Target, the DUF2442 domain-containing protein from Nitrospira: MVTNEPRISTIEVSDETITAQLTDGRKISVPLVWSWRLTNATPEQRKNFQIIGNGHGVHWPDVDEDISAIGMLEGLPARPVKHPV

Starting antibody Fv, numbered sequentially along its heavy (H:) and light (L:) chains, with target residues left unprefixed: VH: EVQLQESGPSLVKPSQTLSLTCSVTGDSSKIKFWSWIRKFPGNKLEYMGYIHILDITGYHPSLKSRISITRDTSKNQYYLQLNSVTTEDTATYYCASLQQNVWGAGTTVTVSS VL: DIVLTQSPATLSVTPGDSVSLSCRASQSVLNQLHWYQQKSHESPRLLIKYASTLESGIPSRFSGSGSGTDFTLSINSVETEDFGMYFCQQGYDPTVTFGGGTKLEIK

Folding the sequences together gives this model.
């Protein structure tokens, strides 16, 4: 059996949700309030993200927030994640 | 266009539970976090905690063992309960949405025998 | 907890003076630092958000600067209605904290 770990190709932060487009064609949305830092960010700060770890995560440098693809799928709260090298 | 108003007792005895209500009028559709903040004698402010639109709460660590924030969406109200109060809980209590910059007028609570 | 240290604790001035109030954070809060004014028997009034953005309806004599750990609120030509308490507040961490305040009073 071959399984692909989820990878994020892009992400969008709206006033209500955080939505990831995955490389396998799935979309995952979680509520914005799941992230304190993204909720309290400006629209410009929300747009400034970096895809990290070959799509396994996303980093927002302006608000120091990290979200993992696995975390979005499993409904885990946002947590600090060291950037992969 | 949105207003918050605190209500509840102005005097509570030590060891009792302080219960306050925040009533919301007007268009609250943009409020996602409801918070309680208090101002002590001596003009110090303390953020006590929040409840958000998914009913998850976050509390100041010093209060976590005795605070409860809840809400009733059908009444458009949210509530503060603070157990086992002492005279050190004497303060002016505010309900607020920091993200929307909306504050109630505040209610002064004295904890005294 | 992120500690916000405000200085001075009290600032006595004559109307027309220009003043600066300091807020220092115990760790970086990026630009998630906001300034409030509170007069006696009133709710806090937001002046500056995100370190330097003037809130709508606030006079332009108020301005904010800084980022990371060191922040300044400036009042150019203090008016009599400006006397009262000033607080900084960080929103970087969900455990929101306020500074100890600066009292601006008439000399």
């Amino acid at each position: 059996m071959v399984t692909n770990e989820p990878r994020i190709s892009t992400i969008e932060v709206s006033d209500e949700t955080i939505t990831a487009q995955l490389t396998d064609g799935r979309k995952i949305s979680v509520p914005l309030v799941w992230s304190w830092r993204l909720t309290n960010a400006t629209p410009e700060q929300r747009k400034n993200f970096q895809i990290i770890g070959n799509g396994h995560g996303v980093h927002w440098p302006d608000v120091d927030e990290d979200i993992s693809a696995i975390g979005m799928l499993e409904g885990l709260p946002a947590r600090p994640v060291k950037h992969p090298v | 266009e949105v207003q918050l108003q605190e209500s509840g007792p102005s005097l509570v005895k030590p060891s009792q539970t302080l219960s306050l209500t925040c009533s919301v009028t007007g268009d609250s559709s943009k409020i996602k976090f409801w918070s309680w903040i208090r101002k002590f004698p001596g003009n110090k402010l303390e953020y006590m905690g929040y409840i958000h639109i998914l009913d998850i709460t976050g509390y100041h660590p010093s209060l976590k063992s005795r605070i409860s924030i809840t809400r009733d969406t059908s009444k458009n109200q949210y509530y503060l309960q603070l157990n086992s109060v002492t005279t050190e809980d004497t303060a002016t209590y505010y309900c607020a949405s920091l993200q929307q910059n909306v504050w109630g007028a505040g209610t002064t609570v004295t904890v005294s025998s | 907890d992120i500690v916000l240290t405000q200085s001075p604790a009290t600032l006595s001035v004559t109307p027309g003076d220009s003043v600066s109030l300091s807020c220092r954070a115990s760790q970086s809060v990026l630009n998630q630092l906001h300034w409030y004014q509170q007069k006696s028997h009133e709710s806090p009034r937001l002046l500056i958000k995100y370190a330097s953005t003037l809130e709508s309806g606030i006079p332009s004599r108020f301005s904010g600067s800084g980022s990371g750990t060191d922040f300044t609120l400036s009042i150019n030509s203090v008016e009599t209605e400006d006397f009262g308490m000033y607080f900084c507040q960080q929103g970087y961490d969900p455990t929101v904290t306020f500074g100890g305040g600066t009292k601006l009073e008439i000399k």

All structures, and all judgments of whether a mutation helped or hurt binding, were computed rather than measured.

## Variant 1: H:H52N+H:Q99T+L:Y92K

The combination H:H52N+H:Q99T+L:Y92K was a better predicted binder than the starting Fv and became the working design. In CDR-L3, L:Y92 had packed against and hydrogen-bonded to both R37 and D64. Lysine gave up those hydrogen bonds for a salt bridge with D64, although it still lay against R37, a like charge. In CDR-H2, H:N52 kept the histidine's contact with V33, while the shorter H:T99 in CDR-H3 lost the glutamine's hydrogen bond to N40 and only grazed that residue.

Elsewhere, H:F33 lost touch with V33, and H:K32 gained a salt bridge with D15 and packing against D15 and T39. The new charge pairs may have outweighed the lost hydrogen bonds, but no single mutation could be credited.

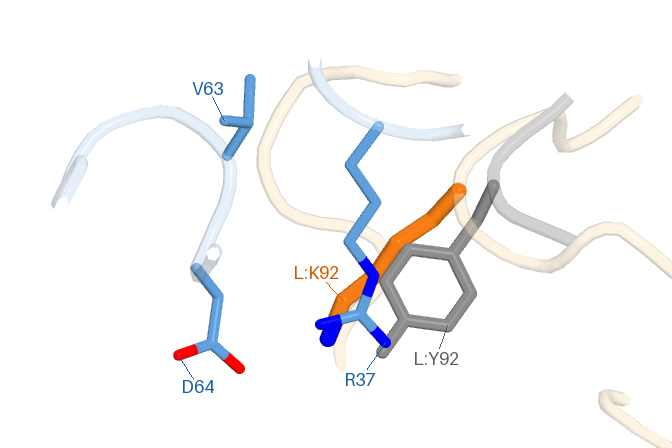
L:Y92K near R37, V63 and D64, with the old side chain in gray, the new one in orange and target residues in blue. Here and below, any dashes link polar atoms that lie close in one sampled model; the text counts only contacts that most of the models share.

## Variant 2: L:P94K

L:P94K was predicted to destabilize the complex and was dropped. The CDR-L3 proline had packed against W36, and lysine did so too. Its neighbor L:D93 even gained a backbone hydrogen bond to W36 and a salt bridge with R37, so the contacts did not explain the decline. Proline restricts the backbone and offers a compact nonpolar ring, and either property may have suited the tryptophan.

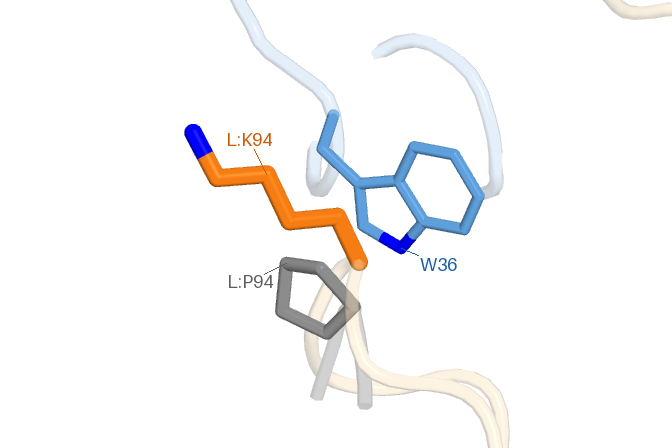
L:P94K beside W36.

## Variant 3: H:K32R+L:Y50K+L:D93S

With H:K32R+L:Y50K+L:D93S, the Fv was far less likely to bind, by the model, and the working design stood. No reliable pose emerged, leaving only the old contacts to go on. H:K32 in CDR-H1 had engaged both the backbone and the charge of D15 while packing against V33 and T39. L:Y50 in CDR-L2 had hydrogen-bonded to the N40 backbone and rested on T42, whereas L:D93 had hardly reached W36. Arginine preserves charge but changes shape, and lysine lacks tyrosine's flat ring, so the damage could have arisen at more than one site.

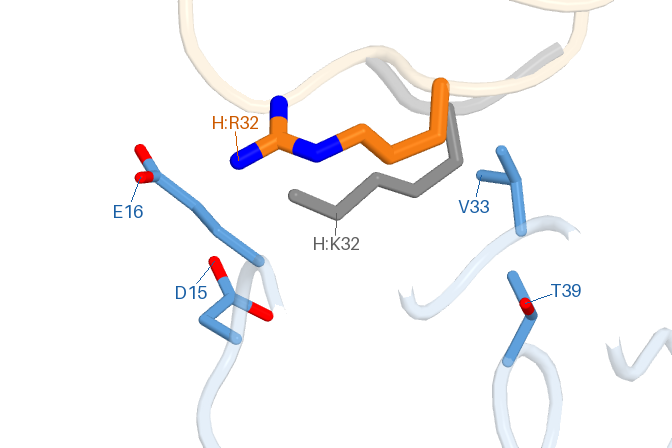
H:K32R near D15, E16, V33 and T39, with the variant laid onto the earlier design's pose.

## Variant 4: H:K32N

The modelled interface deteriorated with H:K32N, which was not kept. Asparagine still packed against V33 and T39 but lost all contact with D15, including the salt bridge and the hydrogen bond to its backbone. The salt bridge between L:K92 and D64 also disappeared. A short, neutral side chain apparently could not replace lysine's reach and charge toward this acidic target loop.

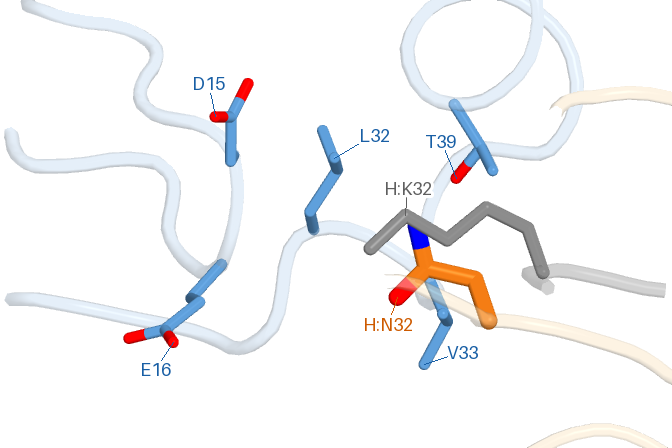
H:K32N with D15, E16, L32, V33 and T39.

## Variant 5: H:D55Q+L:Y50V+L:D93F

H:D55Q+L:Y50V+L:D93F came out far behind in the prediction and was discarded. The model could not place it with confidence. H:D55 had made no consistent target contact and L:D93 very little, which made L:Y50 the natural suspect: valine has neither the hydroxyl to bond with the N40 backbone nor a ring to cover T42. A bulky phenylalanine in CDR-L3 or the CDR-H2 change could also have contributed.

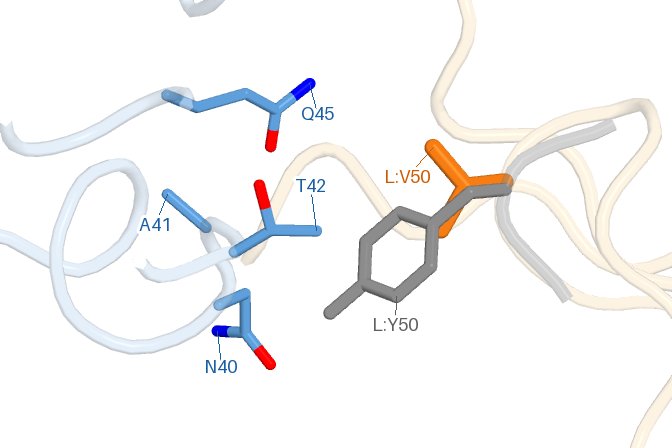
L:Y50V near N40, A41, T42 and Q45, with the variant superimposed on the earlier design's pose.

## Variant 6: H:N52I

On its own, H:N52I made a much poorer predicted binder, so the asparagine stayed. H:N52 had packed against V33, and a hydrophobic partner for a valine might seem a good match, yet the variant had no dependable pose. Histidine and asparagine, both polar and unbranched at the beta carbon, had each been accommodated here. Isoleucine may therefore have crowded the site or disturbed the shape of CDR-H2.

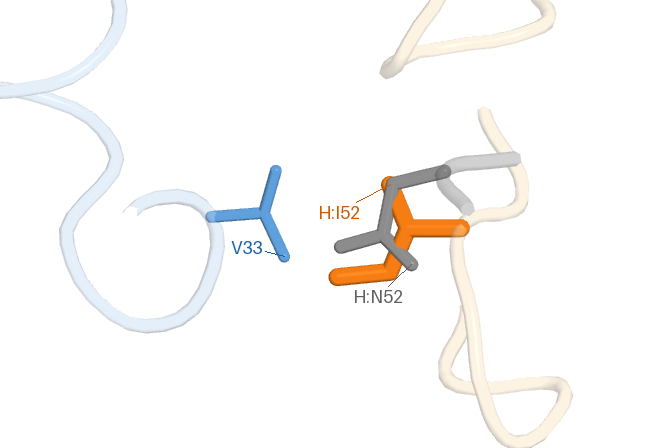
H:N52I next to V33.

## Variant 7: H:L54F+H:D55L+L:G91E

A large predicted destabilization followed H:L54F+H:D55L+L:G91E, and none of these mutations was carried forward. Again the binding mode was uncertain. H:L54 had fitted against P31 and V33, H:D55 had lacked a steady partner, and L:G91 had hydrogen-bonded to W36 through its backbone. Phenylalanine may have been too large for the leucine's place, or glutamate may have brought an unpaired charge into the interface. These possibilities could not be separated from the effect of H:D55L.

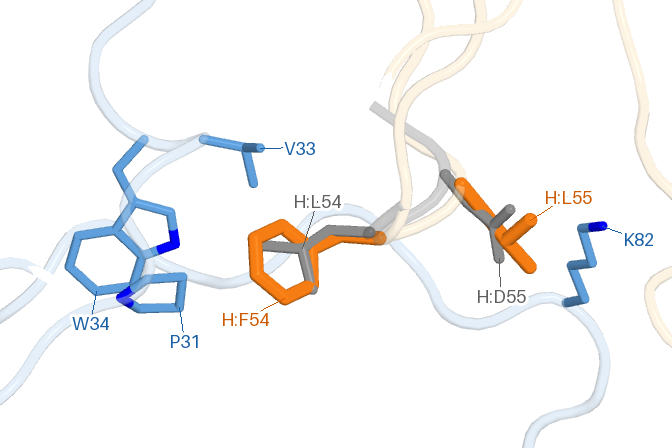
H:L54F and H:D55L near P31, V33, W34 and K82, with the variant overlaid on the earlier design's pose.

## Variant 8: L:N31T

L:N31T improved the modelled interface and was adopted into the working design. In CDR-L1, threonine preserved the hydrogen bond that asparagine had made to Q45, and the adjacent L:Q32 gained one to the N40 backbone. Because this mutation came alone, the benefit could be assigned to it. The likely reason was that a compact, beta-branched residue still satisfied Q45 while settling the loop in a more favorable position.

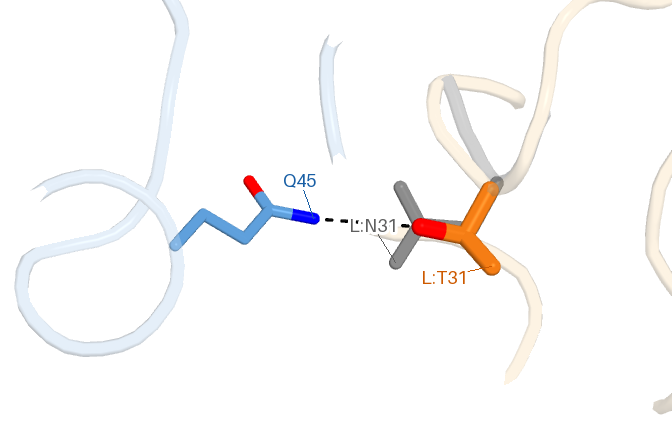
L:N31T facing Q45.

## Variant 9: L:L30I+L:T31L+L:D93N

The model rated L:L30I+L:T31L+L:D93N much less likely to bind, and it was set aside. L:I30 added D62 to the leucine's contacts with V63 and D64, L:N93 formed a hydrogen bond to R37, and H:T99 came to pack against N40. However, L:L31 could not hydrogen-bond to Q45 and scarcely met it, and H:K32 lost its packing and salt bridge with D15. Those polar losses plausibly outweighed the added contacts, though the result belonged to the set as a whole.

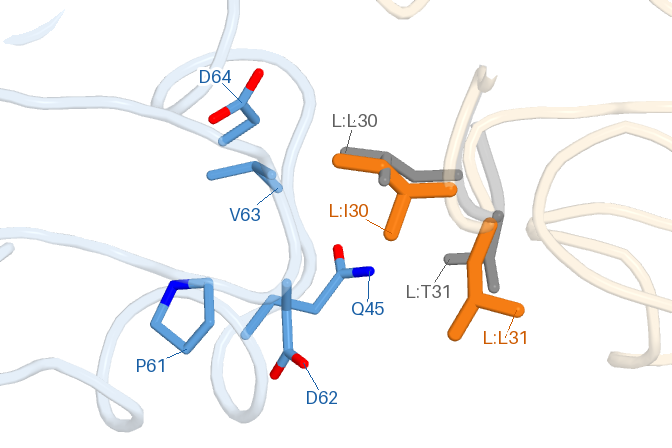
L:L30I and L:T31L with Q45, P61, D62, V63 and D64.

## Variant 10: H:D55G+H:I56G+L:G91F

H:D55G+H:I56G+L:G91F came out ahead in the prediction and became the new working design. L:F91 retained the glycine's backbone hydrogen bond to W36 and added packing against N40, suggesting that there had been room for a ring beside this target helix. Positions H:55 and H:56 had no stable target contact before or after, so any benefit from the glycines was probably indirect, perhaps through a more relaxed CDR-H2 turn.

The gain came even though L:L30 lost contact with D64 and L:Q32 lost its bond to the N40 backbone. The phenylalanine offered the most visible explanation, but it was not tested without the glycines.

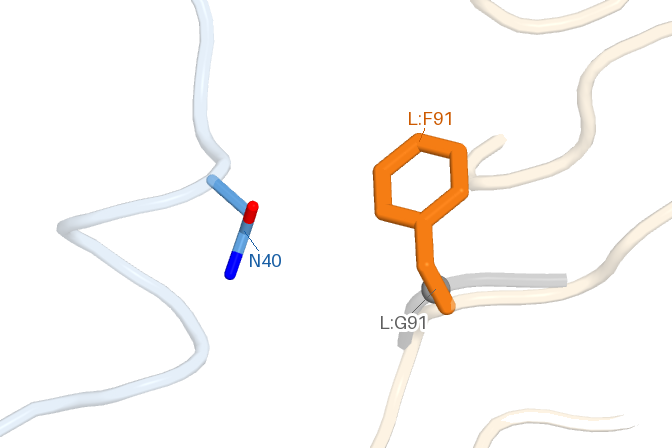
L:G91F beside N40.

## Variant 11: H:F33N+H:Y50V+L:P94V

H:F33N+H:Y50V+L:P94V was a far poorer predicted binder and was rejected. It yielded no trustworthy pose. All the replaced residues had packed against W36, and H:F33 in CDR-H1 had also covered T39 and N40. Exchanging the aromatic rings for smaller side chains while removing the proline probably dismantled the pocket around the tryptophan, although the share of each mutation remained unknown.

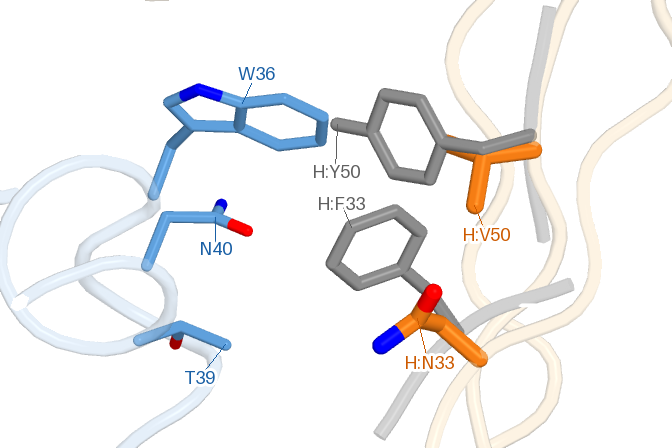
H:F33N and H:Y50V around W36, T39 and N40, with the variant placed on the earlier design's pose.

## Variant 12: L:P94I

Introducing L:P94I made the modelled interface deteriorate, and proline was retained. Isoleucine still packed against W36, but the heavy chain's contacts shifted: H:Y50 lost W36, H:N52 lost V33, and H:F33 exchanged N40 for V33. Since both a charged and a hydrophobic replacement had now fallen short, greasiness alone did not seem to be the requirement. Proline's compact shape or backbone constraint more likely helped both chains fit around W36.

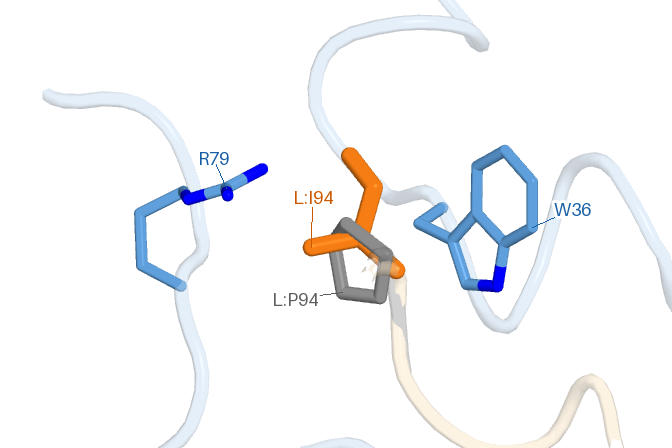
L:P94I with W36 and R79.

## Variant 13: H:T99I+L:Y50H+L:F91D

H:T99I+L:Y50H+L:F91D was predicted to destabilize the complex severely, leaving the working design unchanged. Most contacts nevertheless survived. L:H50 reproduced the tyrosine's bond to the N40 backbone and its packing on T42, and L:D91 kept the phenylalanine's contacts with W36 and N40. H:I99 packed against T39 and N40, which threonine had only brushed, and L:Q32 regained its bond to N40.

H:F33 did lose N40 and H:N52 lost V33, but that hardly explained so large a drop. Burying an aspartate without a compensating charge was one possible cause, consistent with the poor prediction for the variant containing L:G91E, though neither acid was tried alone.

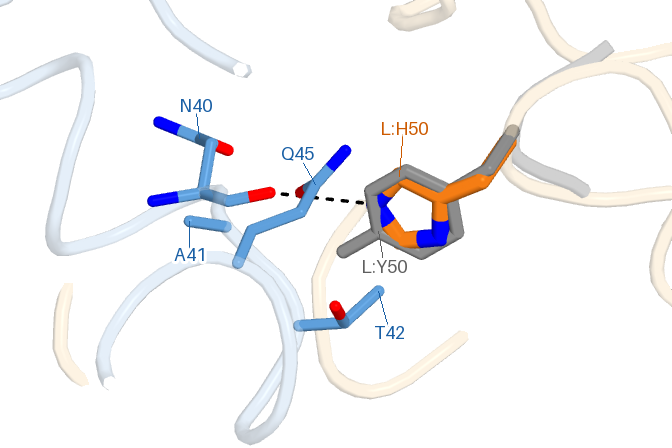
L:Y50H near N40, A41, T42 and Q45.

## Variant 14: H:F33M+L:L30F+L:F91V

The prediction put H:F33M+L:L30F+L:F91V behind the working design, and it went no further. H:M33 held on to W36 and T39, and L:V91 kept the backbone bond to W36, but neither packed against N40 as the phenylalanines had. L:F30 traded V63 for the acidic D62 and D64, less natural partners for a nonpolar ring. L:Q32 gained a bond to the N40 backbone and contact with V63, and L:Y50 reached A41, but these additions apparently did not make up for the lost packing.

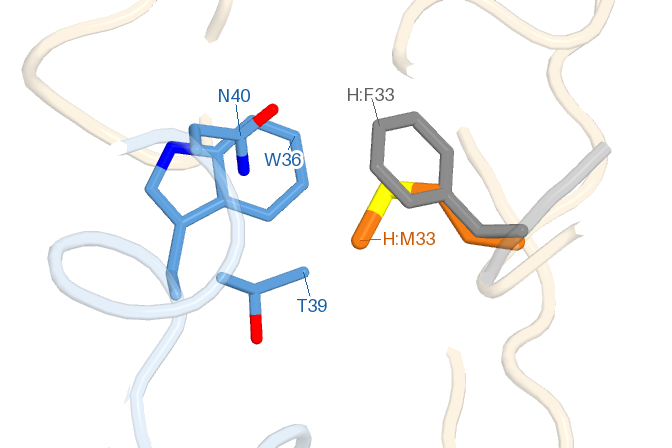
H:F33M against W36, T39 and N40.

## Variant 15: L:D93E

L:D93E left predicted binding about the same, and the aspartate was kept. By this stage L:D93 formed a salt bridge with R37, and glutamate formed one as well. The arginine seemed able to pair with an acid of either length, with nothing gained from the extra reach.

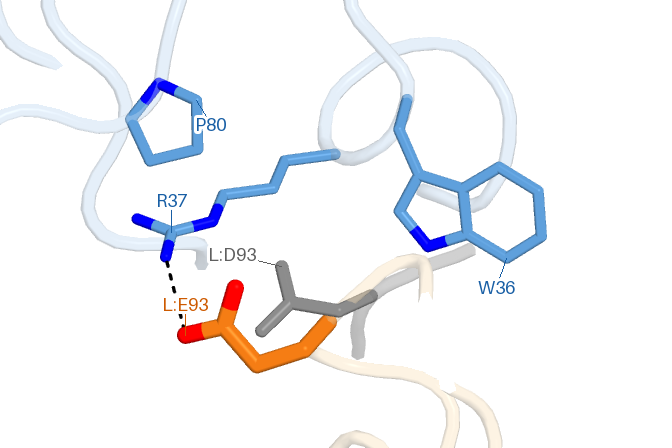
L:D93E near W36, R37 and P80.

## What the predictions favored

The best design overall was variant 10, which carried H:H52N+H:D55G+H:I56G+H:Q99T+L:N31T+L:G91F+L:Y92K. It was a far better predicted binder than the starting Fv, and its interface was modelled with confidence.

Final sequence: VH: EVQLQESGPSLVKPSQTLSLTCSVTGDSSKIKFWSWIRKFPGNKLEYMGYINILGGTGYHPSLKSRISITRDTSKNQYYLQLNSVTTEDTATYYCASLTQNVWGAGTTVTVSS VL: DIVLTQSPATLSVTPGDSVSLSCRASQSVLTQLHWYQQKSHESPRLLIKYASTLESGIPSRFSGSGSGTDFTLSINSVETEDFGMYFCQQFKDPTVTFGGGTKLEIK

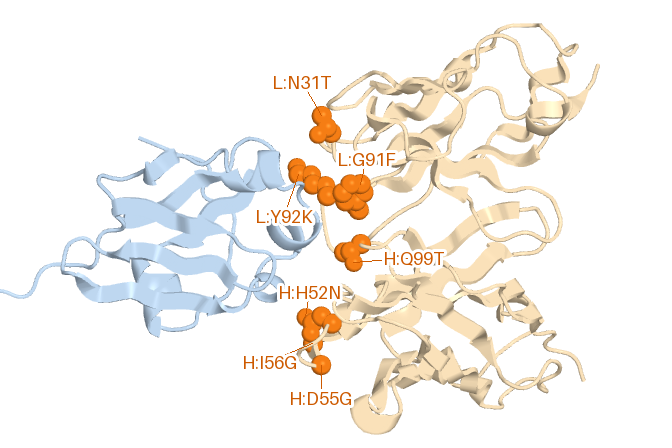
The final complex, with the target in pale blue, the binder in pale orange and side chains that differ from the start as orange spheres.

The predictions favored a snug, largely aromatic enclosure for W36, built from H:F33, H:Y50, L:P94 and L:V96, with a backbone hydrogen bond from L:F91. They also favored rings around N40, where H:F33 and L:F91 packed and L:Y50 bonded to the target backbone while covering T42. Every variant that replaced L:Y50 fell far behind, though always with other mutations present. Beside this core, V33 was met by the small, polar H:N52 and the aliphatic H:I53 and H:L54, and V63 by L:L30.

At the edges, the model preferred lysine at H:32 to reach D15, threonine at L:31 to hydrogen-bond with Q45 alongside L:Q32, and accepted either acid at L:93 opposite R37. The lysine salt bridges seen in variant 1 did not persist in the final model. H:K32 kept its bond to the D15 backbone, but L:K92 was left near the like-charged R37, so its own value remained uncertain.

The clearest changes to avoid, each tested alone, were isoleucine at H:52, asparagine at H:32, and lysine or isoleucine in place of L:P94. Combined mutations argued more tentatively against an acid at L:91, a hydrophobic residue at L:31, and shrinking the rings around W36 and N40. Added contacts often accompanied a poorer prediction, so preserving the fit around this helix appeared to matter more than touching more of the target.